Target, a lipocalin-like domain-containing protein from Caldilineaceae: MQIQPIVGAWHVAIKIEGNAKGFDAIYTFYADGNFLDVNSLREANPGVWSETEDTYIATFWGFGFDMQGQTNAKAKVRLAIKMEDADHFTANGRTDVYDLAGRLIEHEFSGPVTLEGVRAKVESPLLDATS

Starting design, an 86-residue minibinder: MTEAERELEEAKADLRAWLRREFPNVSDEIELELLKARHEEGRNYAFRVTIFVKNDNGEWIEMVFGVSVRIDEAGEFSALIYPLPQ

Here is the predicted structure of the unmutated complex.
């Protein structure tokens, strides 16, 4: 069994073209090819990833909601990911937003995105104690 | 006026009419700010919308939200409202 370098959890900073302020997420790449995005704006967004040559690609989906909290849209995010080293990646891609009839629509969060990821690591709660 | 500018003004006019139907108690002051446009399979726009609606106490309440506007290749208008960060 081969464990791909991308496997694990990552702190991610995201910038959307045309949005002055970015947002954060936590990405988990599972060894079986499943993917999870948990971001600071919306709920969890599941997807899949794959290795291609010396890079990775990921595709994941989320829902959008109206003012009453009812689902009215679906987003698809596609990423091309490059490991910079064992603990850092960069990525670029795009978000496309669709209405529930599957028609492409324009949206504040749609369009090109760029990402930087830093591997999440276990942290001890006893930082200043002499052990 | 360019064709793109004319098309945008038409989309804004259609959106204002739609908003007046969706919010019958809206004031005449409807502010539209274009955020993004994409012209693939028709004309697609994202606007920031500011409207004022009158509540039951006669007070004007400001509402700010996003609207995705689509005008398809047959000219059919549709709109979708979504919340924006305040």

The site centers on the target's loop from Arg103 to Ser110, with Met67, Asn72, Arg94 and Asp96 nearby. The binder meets it mainly with side chains from four strands. All structures and binding effects here, however plausible, are predictions rather than measurements.

Each variant is compared with the template, the best design so far. Substitutions are always in the binder.

## Position 85

Problem: What happens on changing Pro85 to Phe, in the binder's tail?

Solution: The variant is a better predicted binder and becomes the template. Proline only grazes the target's Glu108. Phenylalanine rests against the target's Leu41 and Phe109 and makes a backbone hydrogen bond to Glu108. Its ring suits that hydrophobic patch, and it has the backbone NH that proline lacks; either may contribute.

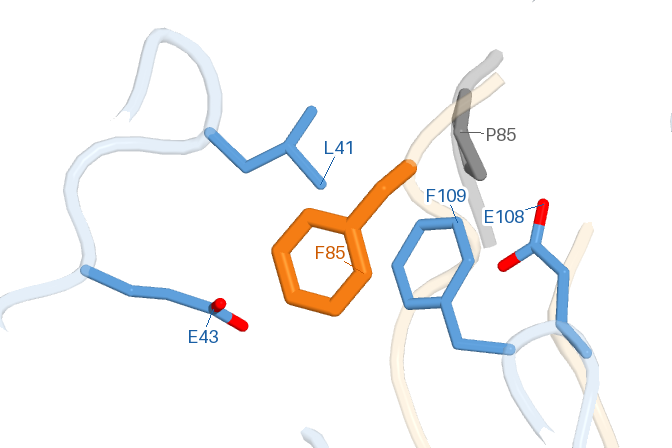
Pro85 to Phe near the target's Leu41, Glu108 and Phe109, with the old side chain gray, the new one orange and target residues blue. Each close-up shows one of several predicted models, with close polar atoms joined by dashes; the description keeps to bonds found in a majority of the models.

## Position 46

Problem: How does Ala46 to Leu, in strand 2, fare?

Solution: Predicted binding is about the same, so alanine stays. Alanine touches the target's Glu106 and His107, while leucine touches Glu106 and Glu108. These polar neighbors may offer little reward for extra hydrocarbon.

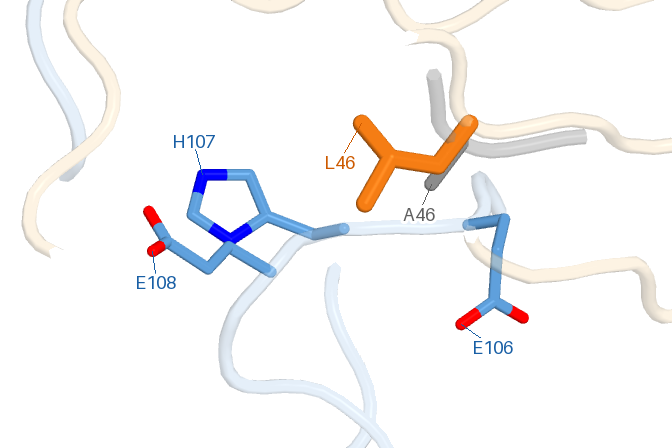
Ala46 to Leu beside the target's Glu106, His107 and Glu108.

## Position 70

Problem: What follows from Arg70 to Ala, in strand 3?

Solution: The variant ties in silico and is set aside. Arginine lies against the target's Arg103 and hydrogen-bonds to the backbone of Leu104; alanine hardly reaches Arg103. Relief from like-charge repulsion may offset the lost contacts.

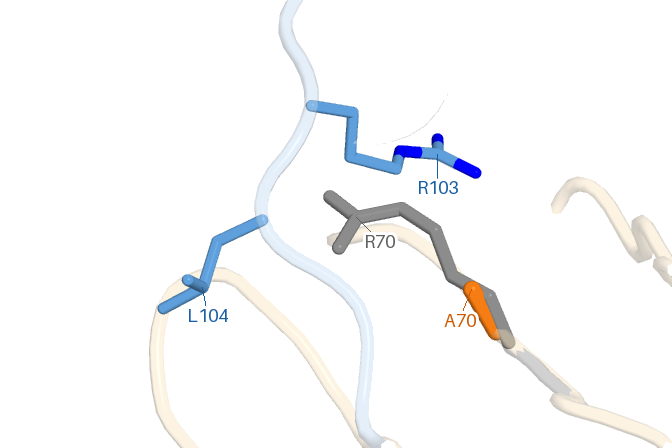
Arg70 to Ala near the target's Arg103 and Leu104.

## Positions 38, 82 and 85

Problem: Take Arg38 to Leu in strand 1, Tyr82 to Glu in strand 4, and Phe85 to Gly together. What results?

Solution: This is a large predicted loss, and the template stands. The variant cannot be placed reliably on the target. It gives up the groups that form a salt bridge to the target's Asp96, lie against His107 and Glu108, and cover Leu41 and Phe109. No single substitution can be blamed.

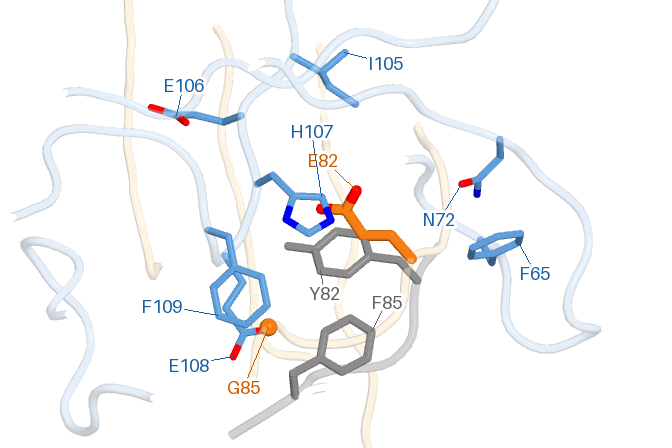
Tyr82 to Glu and Phe85 to Gly, laid onto the template's pose, near the target's His107, Glu108 and Phe109.

## Position 46 again

Problem: What about Ala46 to Arg?

Solution: It is predicted to impair binding severely and is dropped. No trustworthy pose emerges. Since alanine and leucine both fit against the target's Glu106, arginine may be too long, or its charge too hard to bury, despite the acidic neighbors.

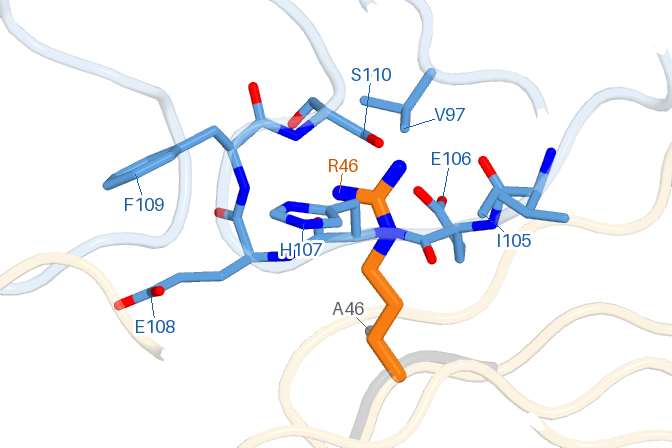
Ala46 to Arg, laid onto the template's pose, near the target's Glu106, His107 and Glu108.

## Position 37

Problem: What does Ala37 to Glu do in strand 1?

Solution: The variant outperforms in silico and becomes the template. Both residues merely brush the target's Glu106, so the contacts do not explain the gain.

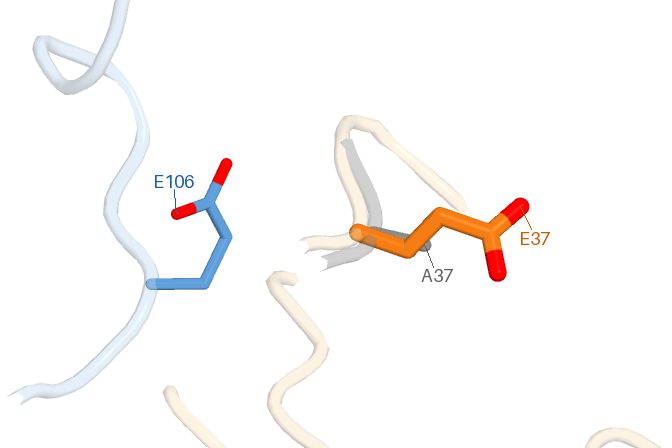
Ala37 to Glu near the target's Glu106.

## Position 82

Problem: How does Tyr82 to Leu compare?

Solution: The variant is a far poorer predicted binder, so tyrosine stays. Leucine keeps contact with the target's His107 and picks up Gly64, but loses the packing and hydrogen bond with Glu108. The binder's Lys36, Arg38 and Arg70 also lose polar links, though Arg38 finds the target's Glu106. Tyrosine's reach and hydroxyl probably help hold the interface in register.

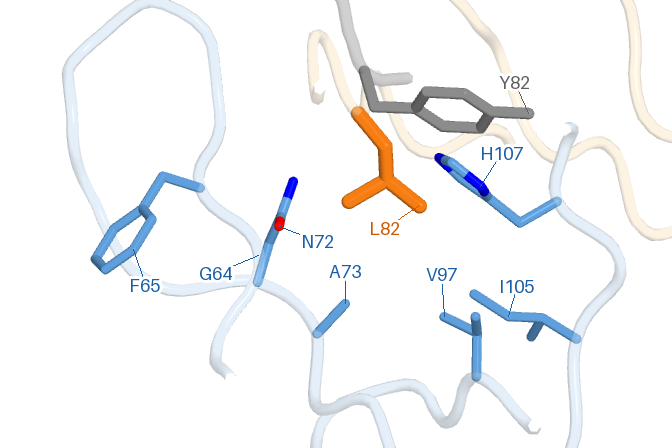
Tyr82 to Leu near the target's Gly64, Asn72 and His107.

## Position 27

Problem: What comes of Ser27 to Ala, in a loop?

Solution: The prediction hardly moves, and serine stays. Neither residue has a lasting contact with the target. The binder's Gln86 lets go of the target's Lys21 and Glu108 at no evident cost.

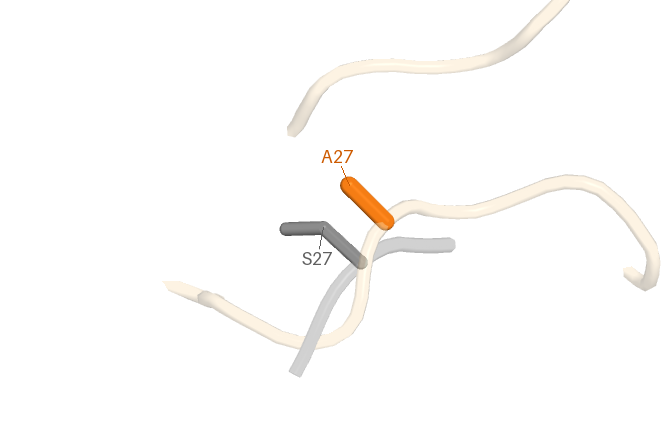
Ser27 to Ala, with no target residue close enough to draw.

## Position 70 again

Problem: And Arg70 to Ile?

Solution: It brings neither predicted gain nor loss and is not kept. Isoleucine packs against the target's Arg103 and Ile105, perhaps balancing the missing hydrogen bond to Leu104. The binder's Arg38 also switches its salt bridge from the target's Asp96 to Glu106.

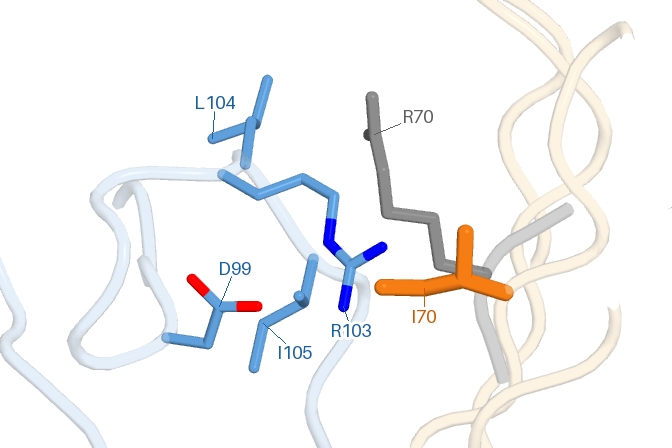
Arg70 to Ile beside the target's Arg103, Leu104 and Ile105.

## Positions 37, 68 and 86

Problem: What is the combined effect of Glu37 to Arg, Ser68 to Ala in strand 3, and Gln86 to Arg at the C-terminus?

Solution: The set is expected to hurt badly and is discarded. Ala68 still touches the target's Ile105 but lacks serine's hydroxyl, which bonds to the Glu106 backbone. Arg86 loses glutamine's hydrogen bonds to the target's Lys21 and Glu108. Arg37 reverses a charge while still only skimming Glu106. Their effects cannot be separated.

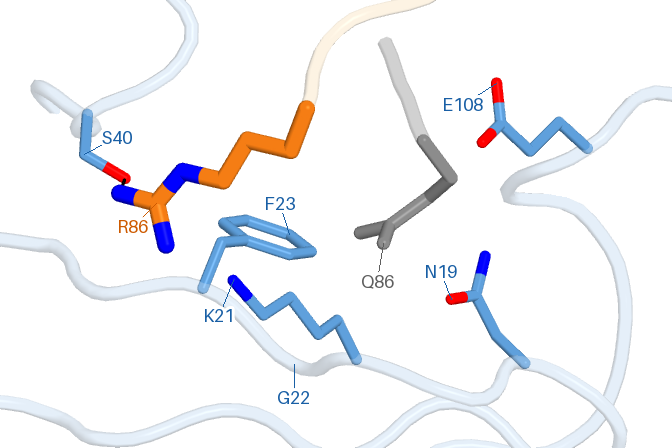
Gln86 to Arg near the target's Lys21, Gly22, Phe23, Ser40 and Glu108.

## Position 67

Problem: How does Val67 to Ala, in strand 3, turn out?

Solution: It is predicted to improve binding and joins the template. Neither side chain engages the target steadily. An effect on the binder's own fold is possible, but the contacts give no explanation.

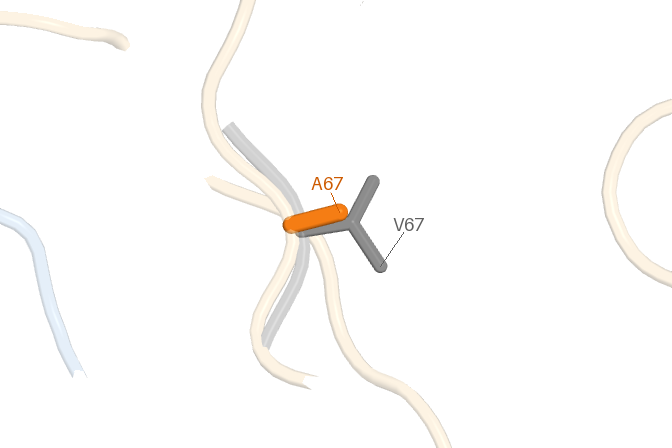
Val67 to Ala, with no target residue within drawing range.

## Position 4

Problem: What happens with Ala4 to Glu, in the first helix?

Solution: Predicted binding is essentially unchanged, and alanine remains. Both residues lie away from the interface, where the new charge has no steady target partner.

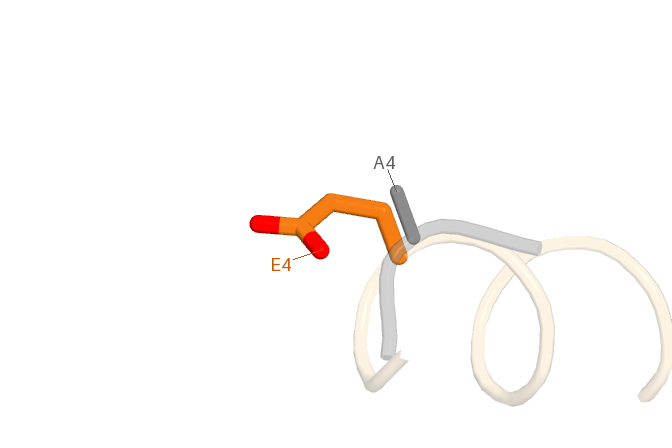
Ala4 to Glu, with no target residue nearby.

## Positions 35, 40 and 70

Problem: Combine Leu35 to Met in strand 1, Glu40 to Asp in the following loop, and Arg70 to Lys. What results?

Solution: The trio is a predicted gain, and all three enter the template. Methionine settles against the target's Glu108, which leucine no longer reliably touches. The shorter aspartate draws back from the target's Leu104. Lysine keeps the packing against Arg103 and the hydrogen bond to the Leu104 backbone, apparently without arginine's close approach of like charges. The binder's Ser78 also gains a hydrogen bond to Arg103. The credit belongs to the set.

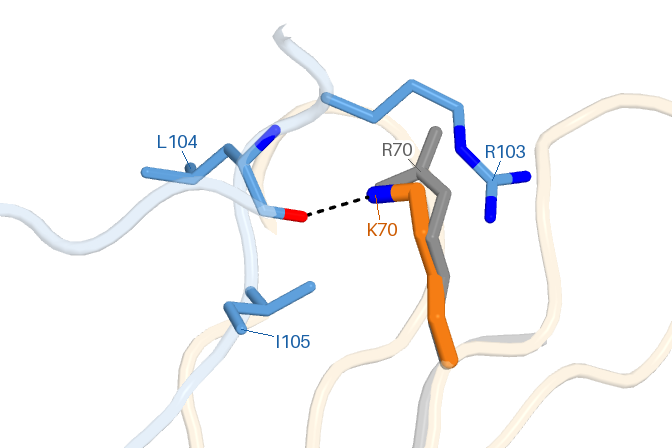
Arg70 to Lys beside the target's Arg103, Leu104 and Ile105.

## Position 78

Problem: What does Ser78 to Asp do in strand 4?

Solution: The variant performs about equally in silico, so serine stays. The hydrogen bond to the target's Arg103 becomes a salt bridge, but the new carboxylate also approaches the target's Asp99. Attraction and repulsion may cancel.

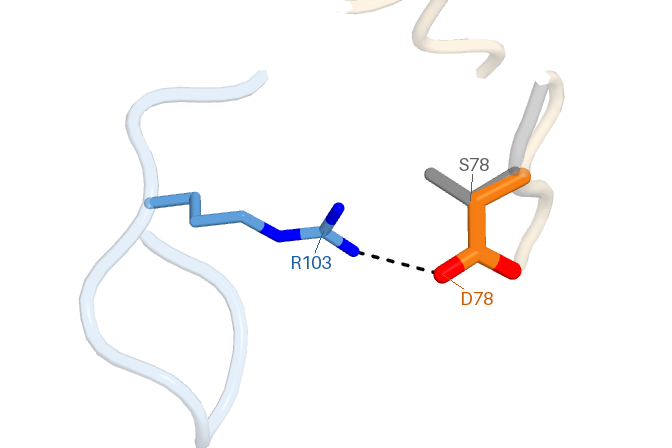
Ser78 to Asp beside the target's Arg103.

## Lysine at position 70

Problem: How does Lys70 to Tyr fare?

Solution: It underperforms in silico, and lysine is retained. Tyrosine still lies against the target's Arg103 but loses the bond to the Leu104 backbone, and the binder's Arg38 shifts from the target's Asp96 to Glu106. Isoleucine causes similar changes harmlessly in an earlier template, so the ring's bulk may be the difficulty.

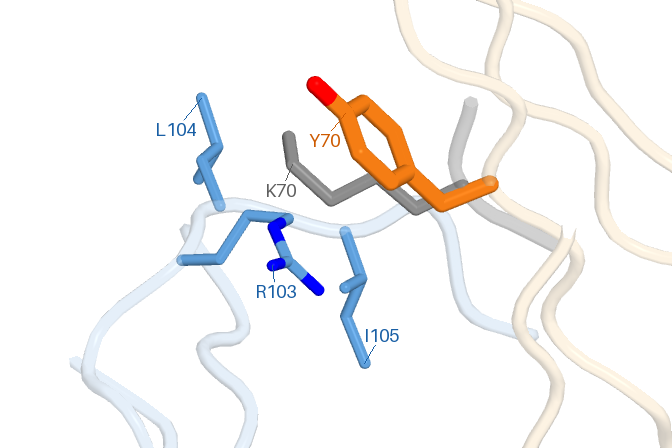
Lys70 to Tyr beside the target's Arg103, Leu104 and Ile105.

## Position 40

Problem: What follows from Asp40 to Leu?

Solution: The predicted result is a draw, and aspartate stays. Leucine makes a hydrophobic contact with the target's Leu104, which aspartate scarcely reaches. However, the binder's Arg38 loses its own contact there and Gln86 loses hydrogen bonds, so this may be only an exchange.

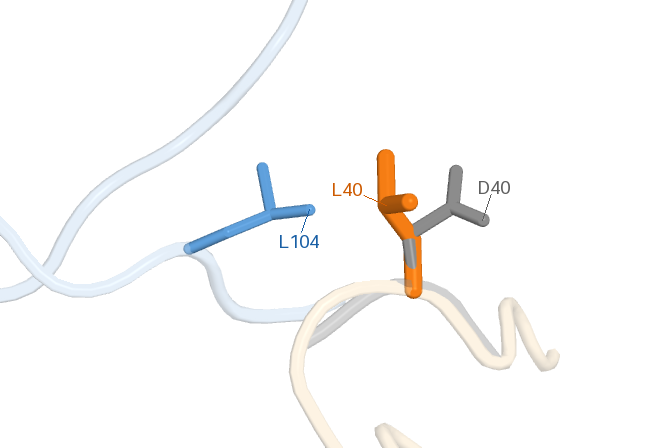
Asp40 to Leu beside the target's Leu104.

## What the target wants

The best design overall: MTEAERELEEAKADLRAWLRREFPNVSDEIELELMKERHDEGRNYAFRVTIFVKNDNGEWIEMVFGASVKIDEAGEFSALIYPLFQ

It carries Leu35 to Met, Ala37 to Glu, Glu40 to Asp, Val67 to Ala, Arg70 to Lys and Pro85 to Phe. It is a far better predicted binder than the start, with a confidently modelled interface.

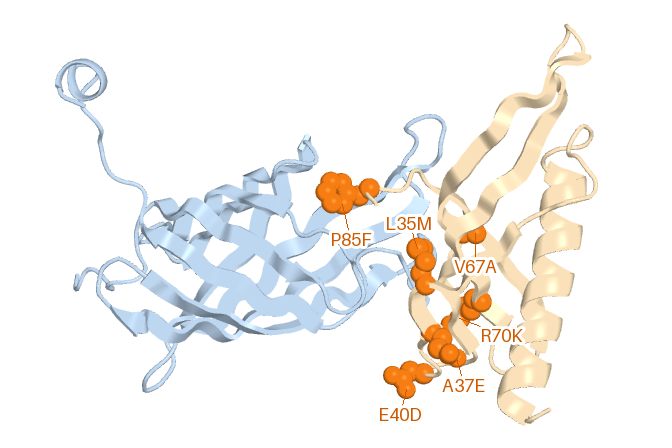
The final complex, with the target pale blue, the binder pale orange and side chains that differ from the start as orange spheres.

The predictions favor a binder that grips the target's Arg103 to Ser110 loop through packing and hydrogen bonds to its backbone. The clearest preferences are tyrosine at binder position 82, against the target's His107 and Glu108, and phenylalanine at 85, against Leu41 and Phe109. The binder's Lys36 and Ser68 bond to that backbone, Arg38 pairs with the target's Asp96, and Leu80 and Ile81 pack around Asn72, though none is tested alone.

Glu37 and Ala67 are favored for reasons the contacts leave open, and Met35, Asp40 and Lys70 as a group. Position 46 accepts alanine or leucine, and 70 tolerates several side chains. The predictions argue against arginine at 46, leucine at 82 and tyrosine at 70, and show no reward for a new salt bridge at 78 or extra hydrophobic contact at 40.